# Varying a minibinder against a Streptomyces killer toxin-like protein

The target is the Streptomyces killer toxin-like beta/gamma crystallin domain-containing protein from Actinomycetes.

Target sequence: MKRTVKRSVLSALTTLGAAISLTLVTSPQAHAIDMVECGPSDFLTVNWHIEYGGSWSTEKSCFANAGEFDMDVMGTEWLDSISTGNNRVQWWGDGRWQPDTPIGKNTVYTFPNHPGGVALDWIRIL

Starting binder sequence: ITLETVEQKMSFYIELMLKLIKRMIEKAKKAKDEKKAMEQVEAMVEDMLKQLEEKKDKFLKALAAQ

Predicted complex (target, then binder):
């Protein structure tokens, strides 16, 4: 790795570490969608991937509690599959919440006609 | 919006950014013109850092408004 890129990454980590430390003030926890550690089958599991600058990263994210989570980070986010667990689920992509009838509990929802995934901006637990 | 939610989102962005940077560097090391490819990686990292700072500022403003 080039020294300049290493310095940029190290600078980013230091800046982000400081920012995270500044936001560690405790507050009452609200009932809202939380990103949680994957494993329990009751959680919503979202398999997705991101494209940025010709690079690709496959991701698995898990969620609990009703609410909406903004999946927008950087680049383009693609939904590959959903396992709803104990949740009713929609996603926002292509300018709408879908499906119109939320995906029911204990359902694995896939996209056989879209092998590259579908557009993903938000995930929702109802 | 809660502080815990902001912490979760910022950690998520950082982890993802680091994975993407690692892949970009690995790809650049295999390029015909490695120097040019690494310069492009530097530009993309600078852009990623700018977007992350904007996200941080947005979340901190939302917390302060509560």
């Amino acid at each position: 790795m080039k020294r300049t890129v290493k310095r940029s990454v190290l600078s980013a980590l230091t800046t982000l570490g400081a920012a995270i430390s500044l936001t560690l003030v405790t507050s009452p926890q609200a009932h809202a969608i939380d990103m949680v550690e994957c494993g329990p089958s009751d959680f919503l599991t979202v398999n997705w991937h991101i494209e940025y600058g010709g690079s690709w990263s496959t991701e698995k994210s898990c969620f609990a509690n009703a609410g909406e989570f903004d999946m927008d980070v950087m680049g383009t986010e693609w939904l590959d599959s959903i396992s709803t667990g104990n949740n009713r689920v929609q996603w926002w992509g292509d300018g709408r919440w879908q499906p119109d009838t939320p995906i029911g509990k204990n359902t694995v929802y896939t996209f056989p006609n879209h092998p590259g995934g579908v557009a993903l901006d938000w995930i929702r637990i109802l | 919006i809660t502080l815990e939610t902001v912490e979760q989102k910022m950690s998520f962005y950082i982890e993802l950014m680091l994975k993407l940077i690692k892949r970009m560097i690995e790809k650049a090391k295999k390029a015909k013109d490695e120097k040019k490819a690494m310069e492009q990686v530097e530009a993309m990292v600078e852009d990623m850092l700018k977007q992350l700072e904007e996200k941080k500022d947005k979340f901190l403003k939302a917390l302060a408004a509560q």

All structures and outcomes here are computed predictions of interface quality, untested by experiment.

## Round 1

What comes of changing binder leucine 3 to lysine and isoleucine 14 to tryptophan? The pair is predicted to be harmless, and the starting design remains the current lead. In the first helix, Lys3 gives up leucine's packing against target Thr23 and Leu24, while position 14 trades target Ile20 for Leu16. These particular contacts seem dispensable.

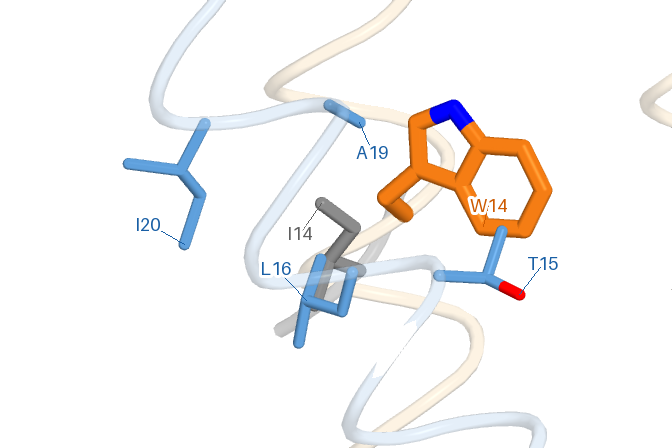
Isoleucine 14 to tryptophan near target Leu16 and Ile20, with the old side chain gray, the new one orange and target residues blue. Here and below, any dashes link polar atoms that lie close in one sampled model; some don't hold up in repeat predictions, and the text doesn't count them.

## Round 2

How does changing binder leucine 16 to tyrosine fare? It is superior by the score and becomes the current lead. This first-helix position keeps its packing against target Ile50, Glu59 and Val73, adds Trp48, and forms a hydrogen bond to Ser61 as the binder shifts. The ring plausibly covers more of this largely hydrophobic patch while its hydroxyl reaches a polar neighbor.

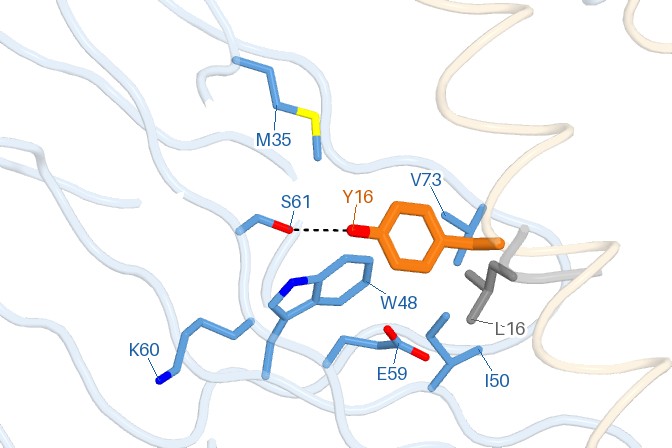
Leucine 16 to tyrosine among target Trp48, Ile50, Glu59, Ser61 and Val73.

## Round 3

What follows from changing binder leucine 20 to isoleucine and glutamine 51 to leucine? The pair is predicted to be very harmful and is dropped. In the current lead, Leu20 rests on target Ile50 and Tyr52, and Gln51, in the second helix, on target Met74. The variant cannot be placed reliably on the target, so either the altered branching or the lost amide could be responsible.

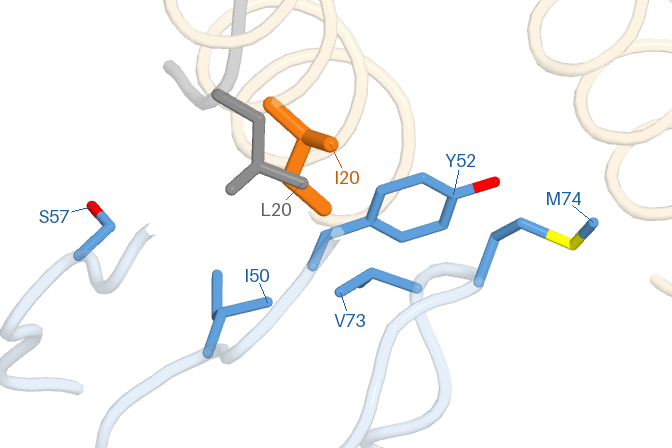
Leucine 20 to isoleucine with target Ile50, Tyr52 and Met74.

## Round 4

What does changing binder methionine 48 to aspartate do? The variant is far inferior by the score and is set aside. Met48 reaches from the second helix to target Tyr52 and Met74, whereas with aspartate no dependable complex emerges. A short, charged side chain probably suits these hydrophobic partners poorly, since burying it means stripping away its water.

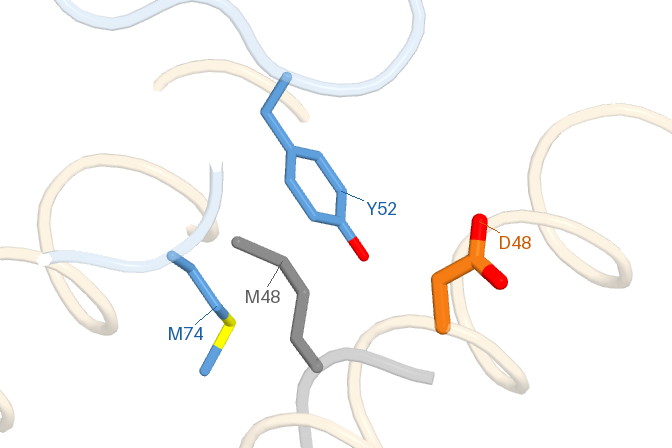
Methionine 48 to aspartate, overlaid on the earlier design's pose, beside target Tyr52 and Met74.

## Round 5

How does the binder respond to serine 11 to arginine, glutamate 42 to leucine and leucine 52 to phenylalanine? Together they are predicted to be harmful, so the current lead stands. Leu42 meets target Val5 just as glutamate does. Arg11 loses serine's faint contact with target Thr23, and Phe52 loses leucine's with target Leu16 and Met74. The bulkier residues find no steady partners, though no single change can be blamed.

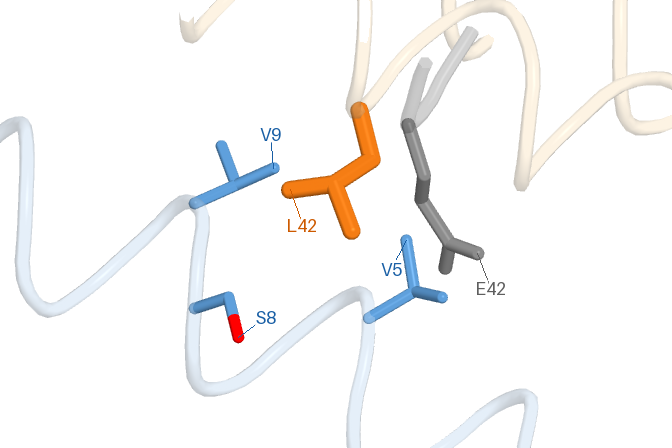
Glutamate 42 to leucine near target Val5, Ser8 and Val9.

## Round 6

What happens on changing binder phenylalanine 59 to histidine? The change is predicted to be very harmful here and is not kept. Phe59, late in the second helix, has no stable contact with the target, yet the variant's placement becomes uncertain. The contacts do not explain this result.

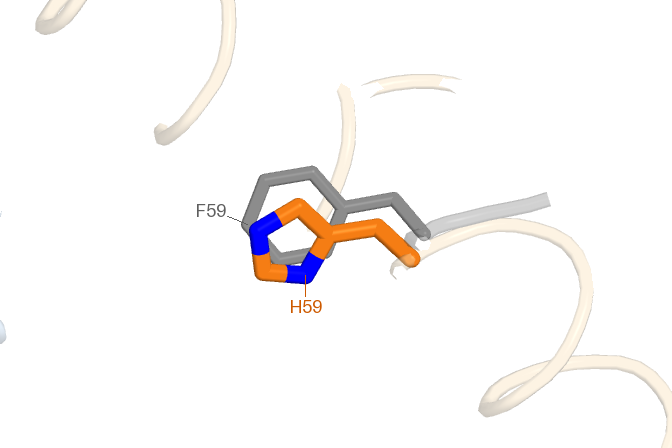
Phenylalanine 59 to histidine, overlaid on the earlier design's pose, with no target residue near enough to draw.

## Round 7

What comes of changing binder glutamate 7 to tyrosine, serine 11 to histidine and methionine 44 to phenylalanine? By the score this variant is far inferior, and it is discarded. Beforehand, Glu7 has no steady partner, Ser11 grazes target Thr23, and Met44 lies against target Tyr52. The new rings may be hard to accommodate, but without a trustworthy model of the complex the cause stays open.

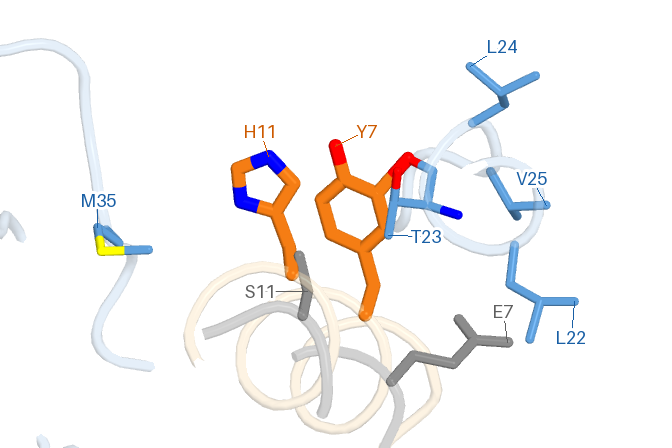
Glutamate 7 to tyrosine and serine 11 to histidine near target Thr23, Leu24 and Met35.

## Round 8

How does the binder fare with serine 11 to threonine, isoleucine 14 to leucine and tyrosine 16 to glutamate? The set is predicted to be very harmful, leaving the current lead in place. No reliable arrangement is found. The first two changes are chemically mild, at positions touching target Thr23 and Leu16. Glu16 is the likeliest culprit, though it is not tested alone: it removes the ring from target Trp48, Ile50 and Val73 and would bring a like charge toward target Glu59.

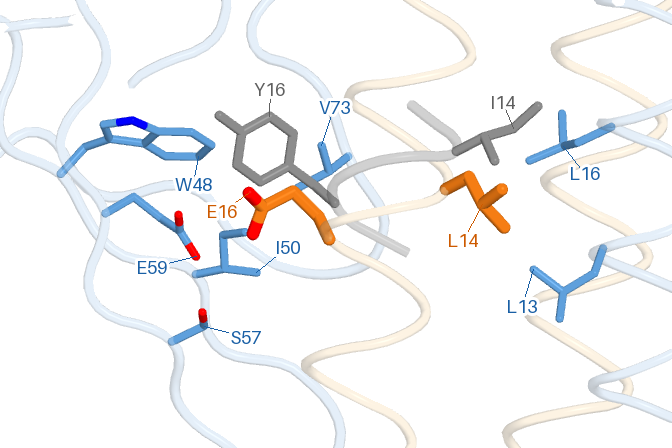
Tyrosine 16 to glutamate and isoleucine 14 to leucine with target Leu16, Trp48, Ile50, Glu59 and Val73.

## Round 9

What follows from changing binder lysine 9 to glutamine, tyrosine 13 to phenylalanine and phenylalanine 59 to histidine? The result is far superior by the score and becomes the current lead. The binder shifts, and Gln9 replaces lysine's salt bridge to target Asp70 with a hydrogen bond to that residue's backbone, while packing against Phe69 and Asp70. Phe13 keeps target Val73 and Met74 but leaves Asp72. His59 now hydrogen-bonds to target Asp70 and touches Trp122.

The same histidine fares very badly alone in round 6, so its effect appears to depend on its companions. Perhaps removing binder Lys9 frees target Asp70 for a new partner.

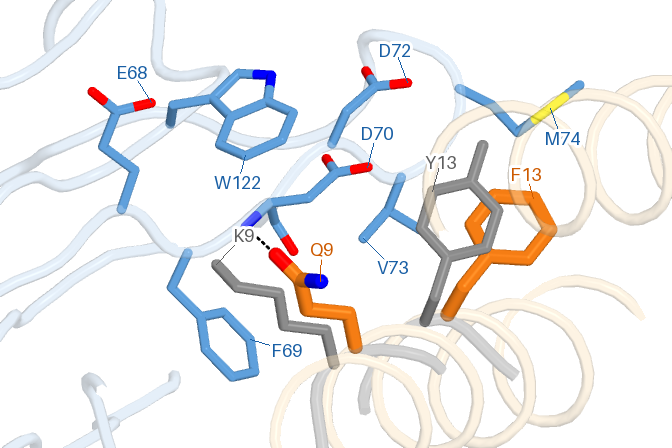
Tyrosine 13 to phenylalanine and lysine 9 to glutamine, with the old binder overlaid on the new pose, near target Phe69, Asp70 and Val73.

## Round 10

What happens on changing binder tyrosine 16 to isoleucine and arginine 23 to lysine? The pair is predicted to be helpful and is carried into the current lead. The binder shifts again. Ile16 retains the packing against target Trp48, Ile50, Glu59 and Val73 without the hydrogen bond that tyrosine by now makes to Glu59. Lys23 lies against target Trp56 and Ser57, replacing arginine's hydrogen bond to Ser57. Neither change earns separate credit, but packing seems to matter more than a hydroxyl at position 16.

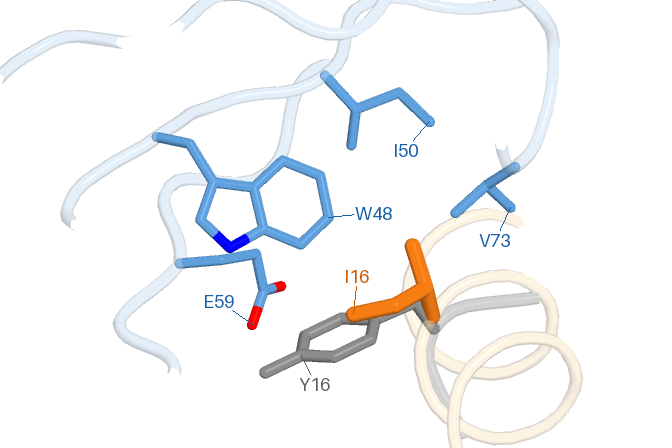
Tyrosine 16 to isoleucine, with the old binder overlaid on the new pose, among target Trp48, Ile50, Glu59 and Val73.

## Round 11

What does changing binder methionine 24 to glutamine do? It is predicted to be harmless but is not adopted. Methionine's packing against target Tyr52 gives way to hydrogen bonds with target Ser55 and the backbone of Tyr52 and Gly53. Meanwhile binder Lys27 loses its bond to target Gly54, so gains and losses may cancel.

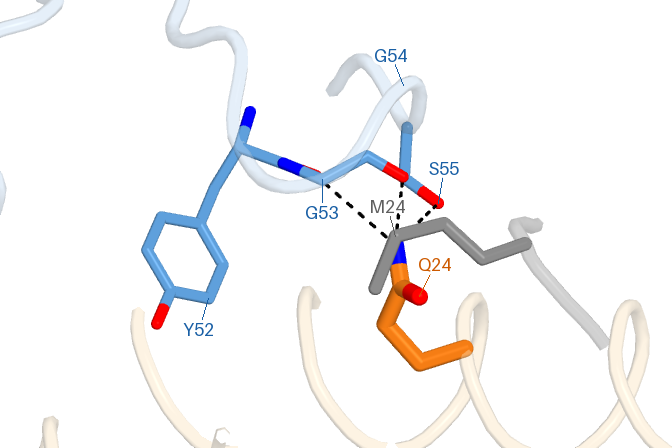
Methionine 24 to glutamine beside target Tyr52, Gly53, Gly54 and Ser55.

## Round 12

How does the binder respond to isoleucine 16 to lysine, isoleucine 21 to tryptophan and glutamine 51 to tyrosine? This combination is far inferior by the score and is dropped. Lys16 keeps isoleucine's partners and adds a salt bridge to target Glu59, Trp21 brushes target Val9, and Tyr51 adds a hydrogen bond to target Asp72. However, binder Phe13 and Met17 lose target Asp70 and Val73, respectively. Holding a charge against the hydrophobic patch may cost more than the salt bridge returns, although the other changes could contribute.

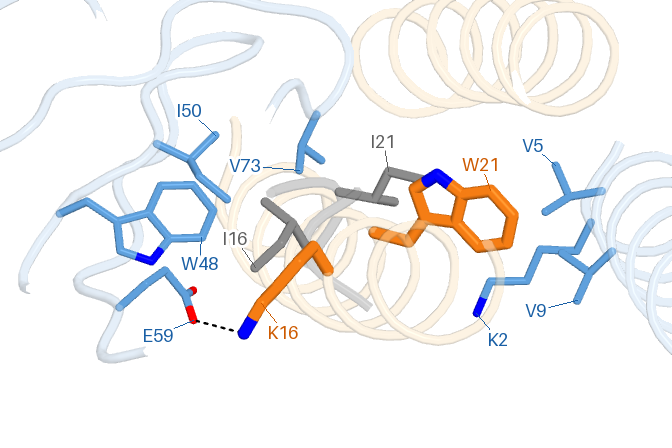
Isoleucine 16 to lysine and isoleucine 21 to tryptophan with target Val9, Trp48, Ile50, Glu59 and Val73.

## Round 13

How does changing binder phenylalanine 13 to alanine fare? It is predicted to be very harmful, so phenylalanine stays. The ring spans target Asp70 and Val73, while alanine's methyl group scarcely reaches Val73, and binder Met17 loses that valine too. This isolated change suggests that position 13 needs bulk to cover the target loop.

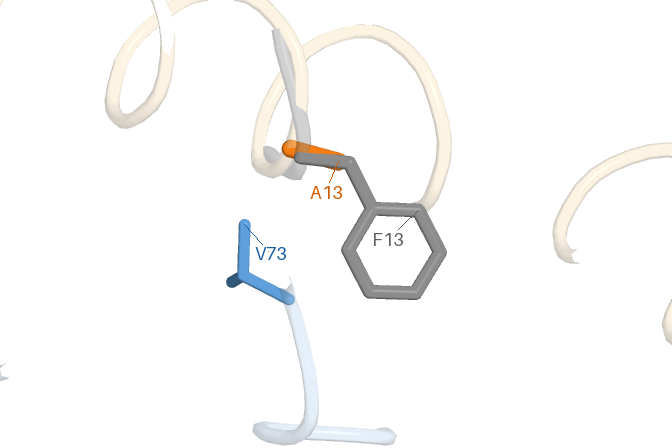
Phenylalanine 13 to alanine, with the old binder overlaid on the new pose, beside target Val73.

## Round 14

What comes of changing binder lysine 27 to arginine? The two designs are about level by the score, and the current lead is retained. The hydrogen bond moves from the backbone of target Gly54 to that of Gly53, with arginine resting against Gly54. Either long, basic side chain seems able to reach this turn from the first helix.

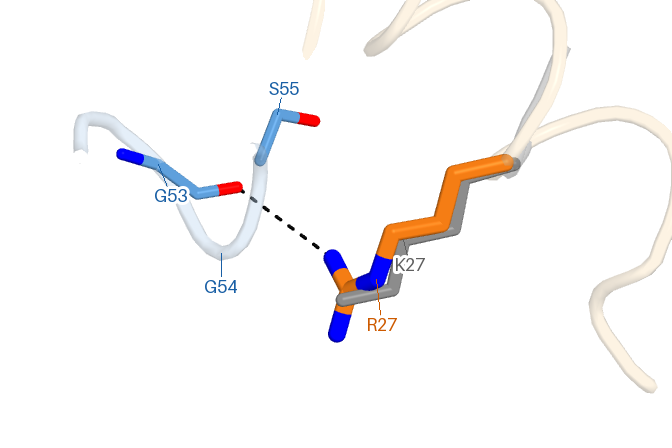
Lysine 27 to arginine, with the old binder overlaid on the new pose, near target Gly53, Gly54 and Ser55.

## Round 15

What happens on changing binder lysine 55 to isoleucine? The change is predicted to be very harmful and is left out. From the second helix, Lys55 hydrogen-bonds to the backbone of target Asp72 and Val73 and lies along Val73. Isoleucine only skims Asp72, and binder Gln9 also loses its bond to target Asp70. Lysine's reach and amino group, both absent in isoleucine, probably help anchor this loop.

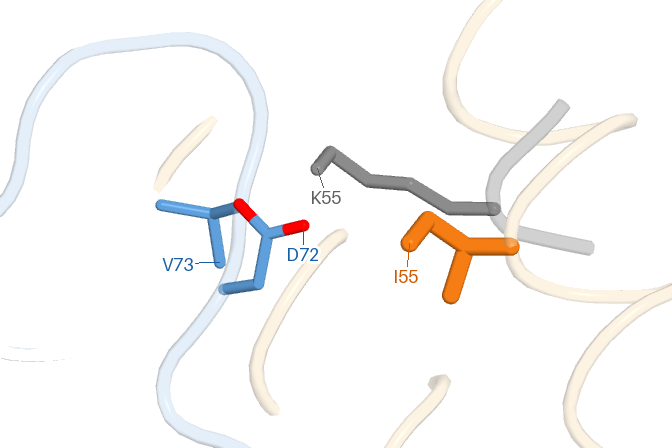
Lysine 55 to isoleucine beside target Asp72 and Val73.

## Round 16

What follows from changing binder lysine 22 to aspartate and methionine 44 to histidine? The pair is predicted to be harmless, with no change to the current lead. Position 22 has no steady target partner with either charge. His44 preserves methionine's packing against target Tyr52 and Gly53 and adds a backbone hydrogen bond with Tyr52, to no evident advantage.

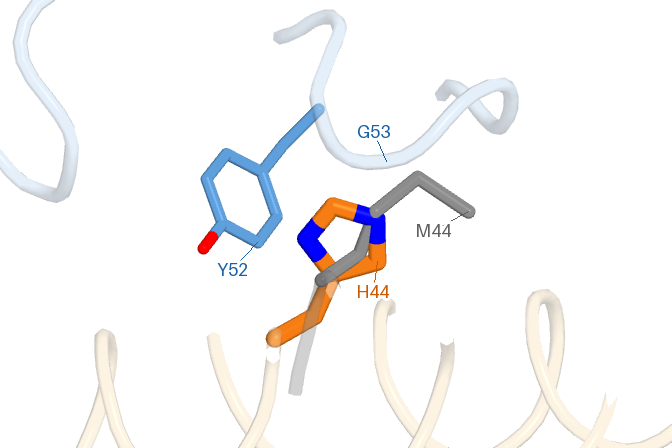
Methionine 44 to histidine beside target Tyr52 and Gly53.

## Round 17

What does changing binder leucine 3 to valine do? The variant is roughly even by the score and is not carried forward. The contact moves from target Leu24 to Val25. As in round 1, this end of the first helix appears tolerant.

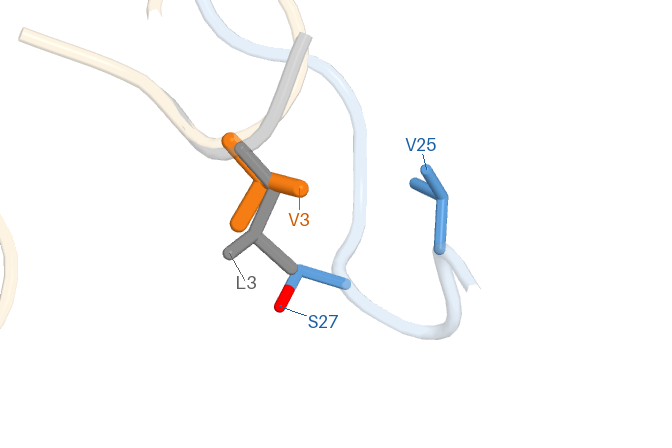
Leucine 3 to valine, with the old binder overlaid on the new pose, near target Val25 and Ser27.

## What this target wants from a binder

The best design overall is the round 10 variant, far superior to the start by the score. It differs from the start in carrying Gln9, Phe13, Ile16, Lys23 and His59.

Final binder sequence: ITLETVEQQMSFFIEIMLKLIKKMIEKAKKAKDEKKAMEQVEAMVEDMLKQLEEKKDKHLKALAAQ

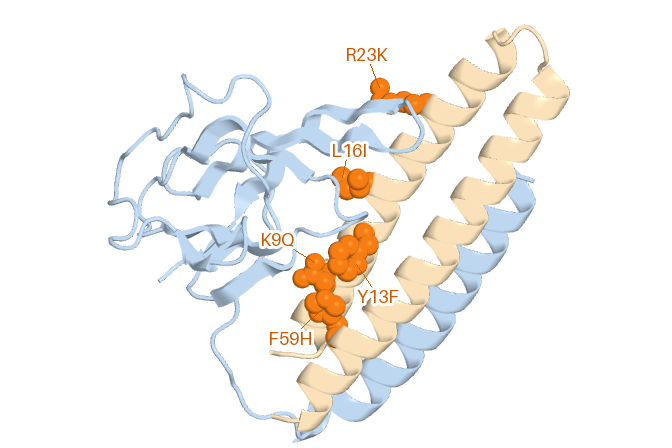
The whole final complex, with the target pale blue, the binder pale orange and side chains that differ from the start as orange spheres.

The predictions favor a hydrophobic face on the binder's first helix. Position 16 does best with an uncharged side chain, such as isoleucine or tyrosine, against target Trp48, Ile50 and Val73, and position 13 with a large ring over target Val73. Binder Phe12 shares this surface but is never varied. On the second helix, methionine is favored at position 48, against target Tyr52 and Met74.

The predictions also favor hydrogen bonds to the target stretch from Asp70 to Val73. Binder Lys55 supplies them, as do Gln9 and His59, which are supported only as a set with Phe13. Binder positions 3, 22, 24 and 27 accept the alternatives tried.

The clearest things to avoid in the binder, by these predictions, are aspartate at 48, alanine at 13, isoleucine at 55, and histidine at 59 without its companion changes. Charge of either sign at position 16 also looks unfavorable, although that evidence comes only from combined changes.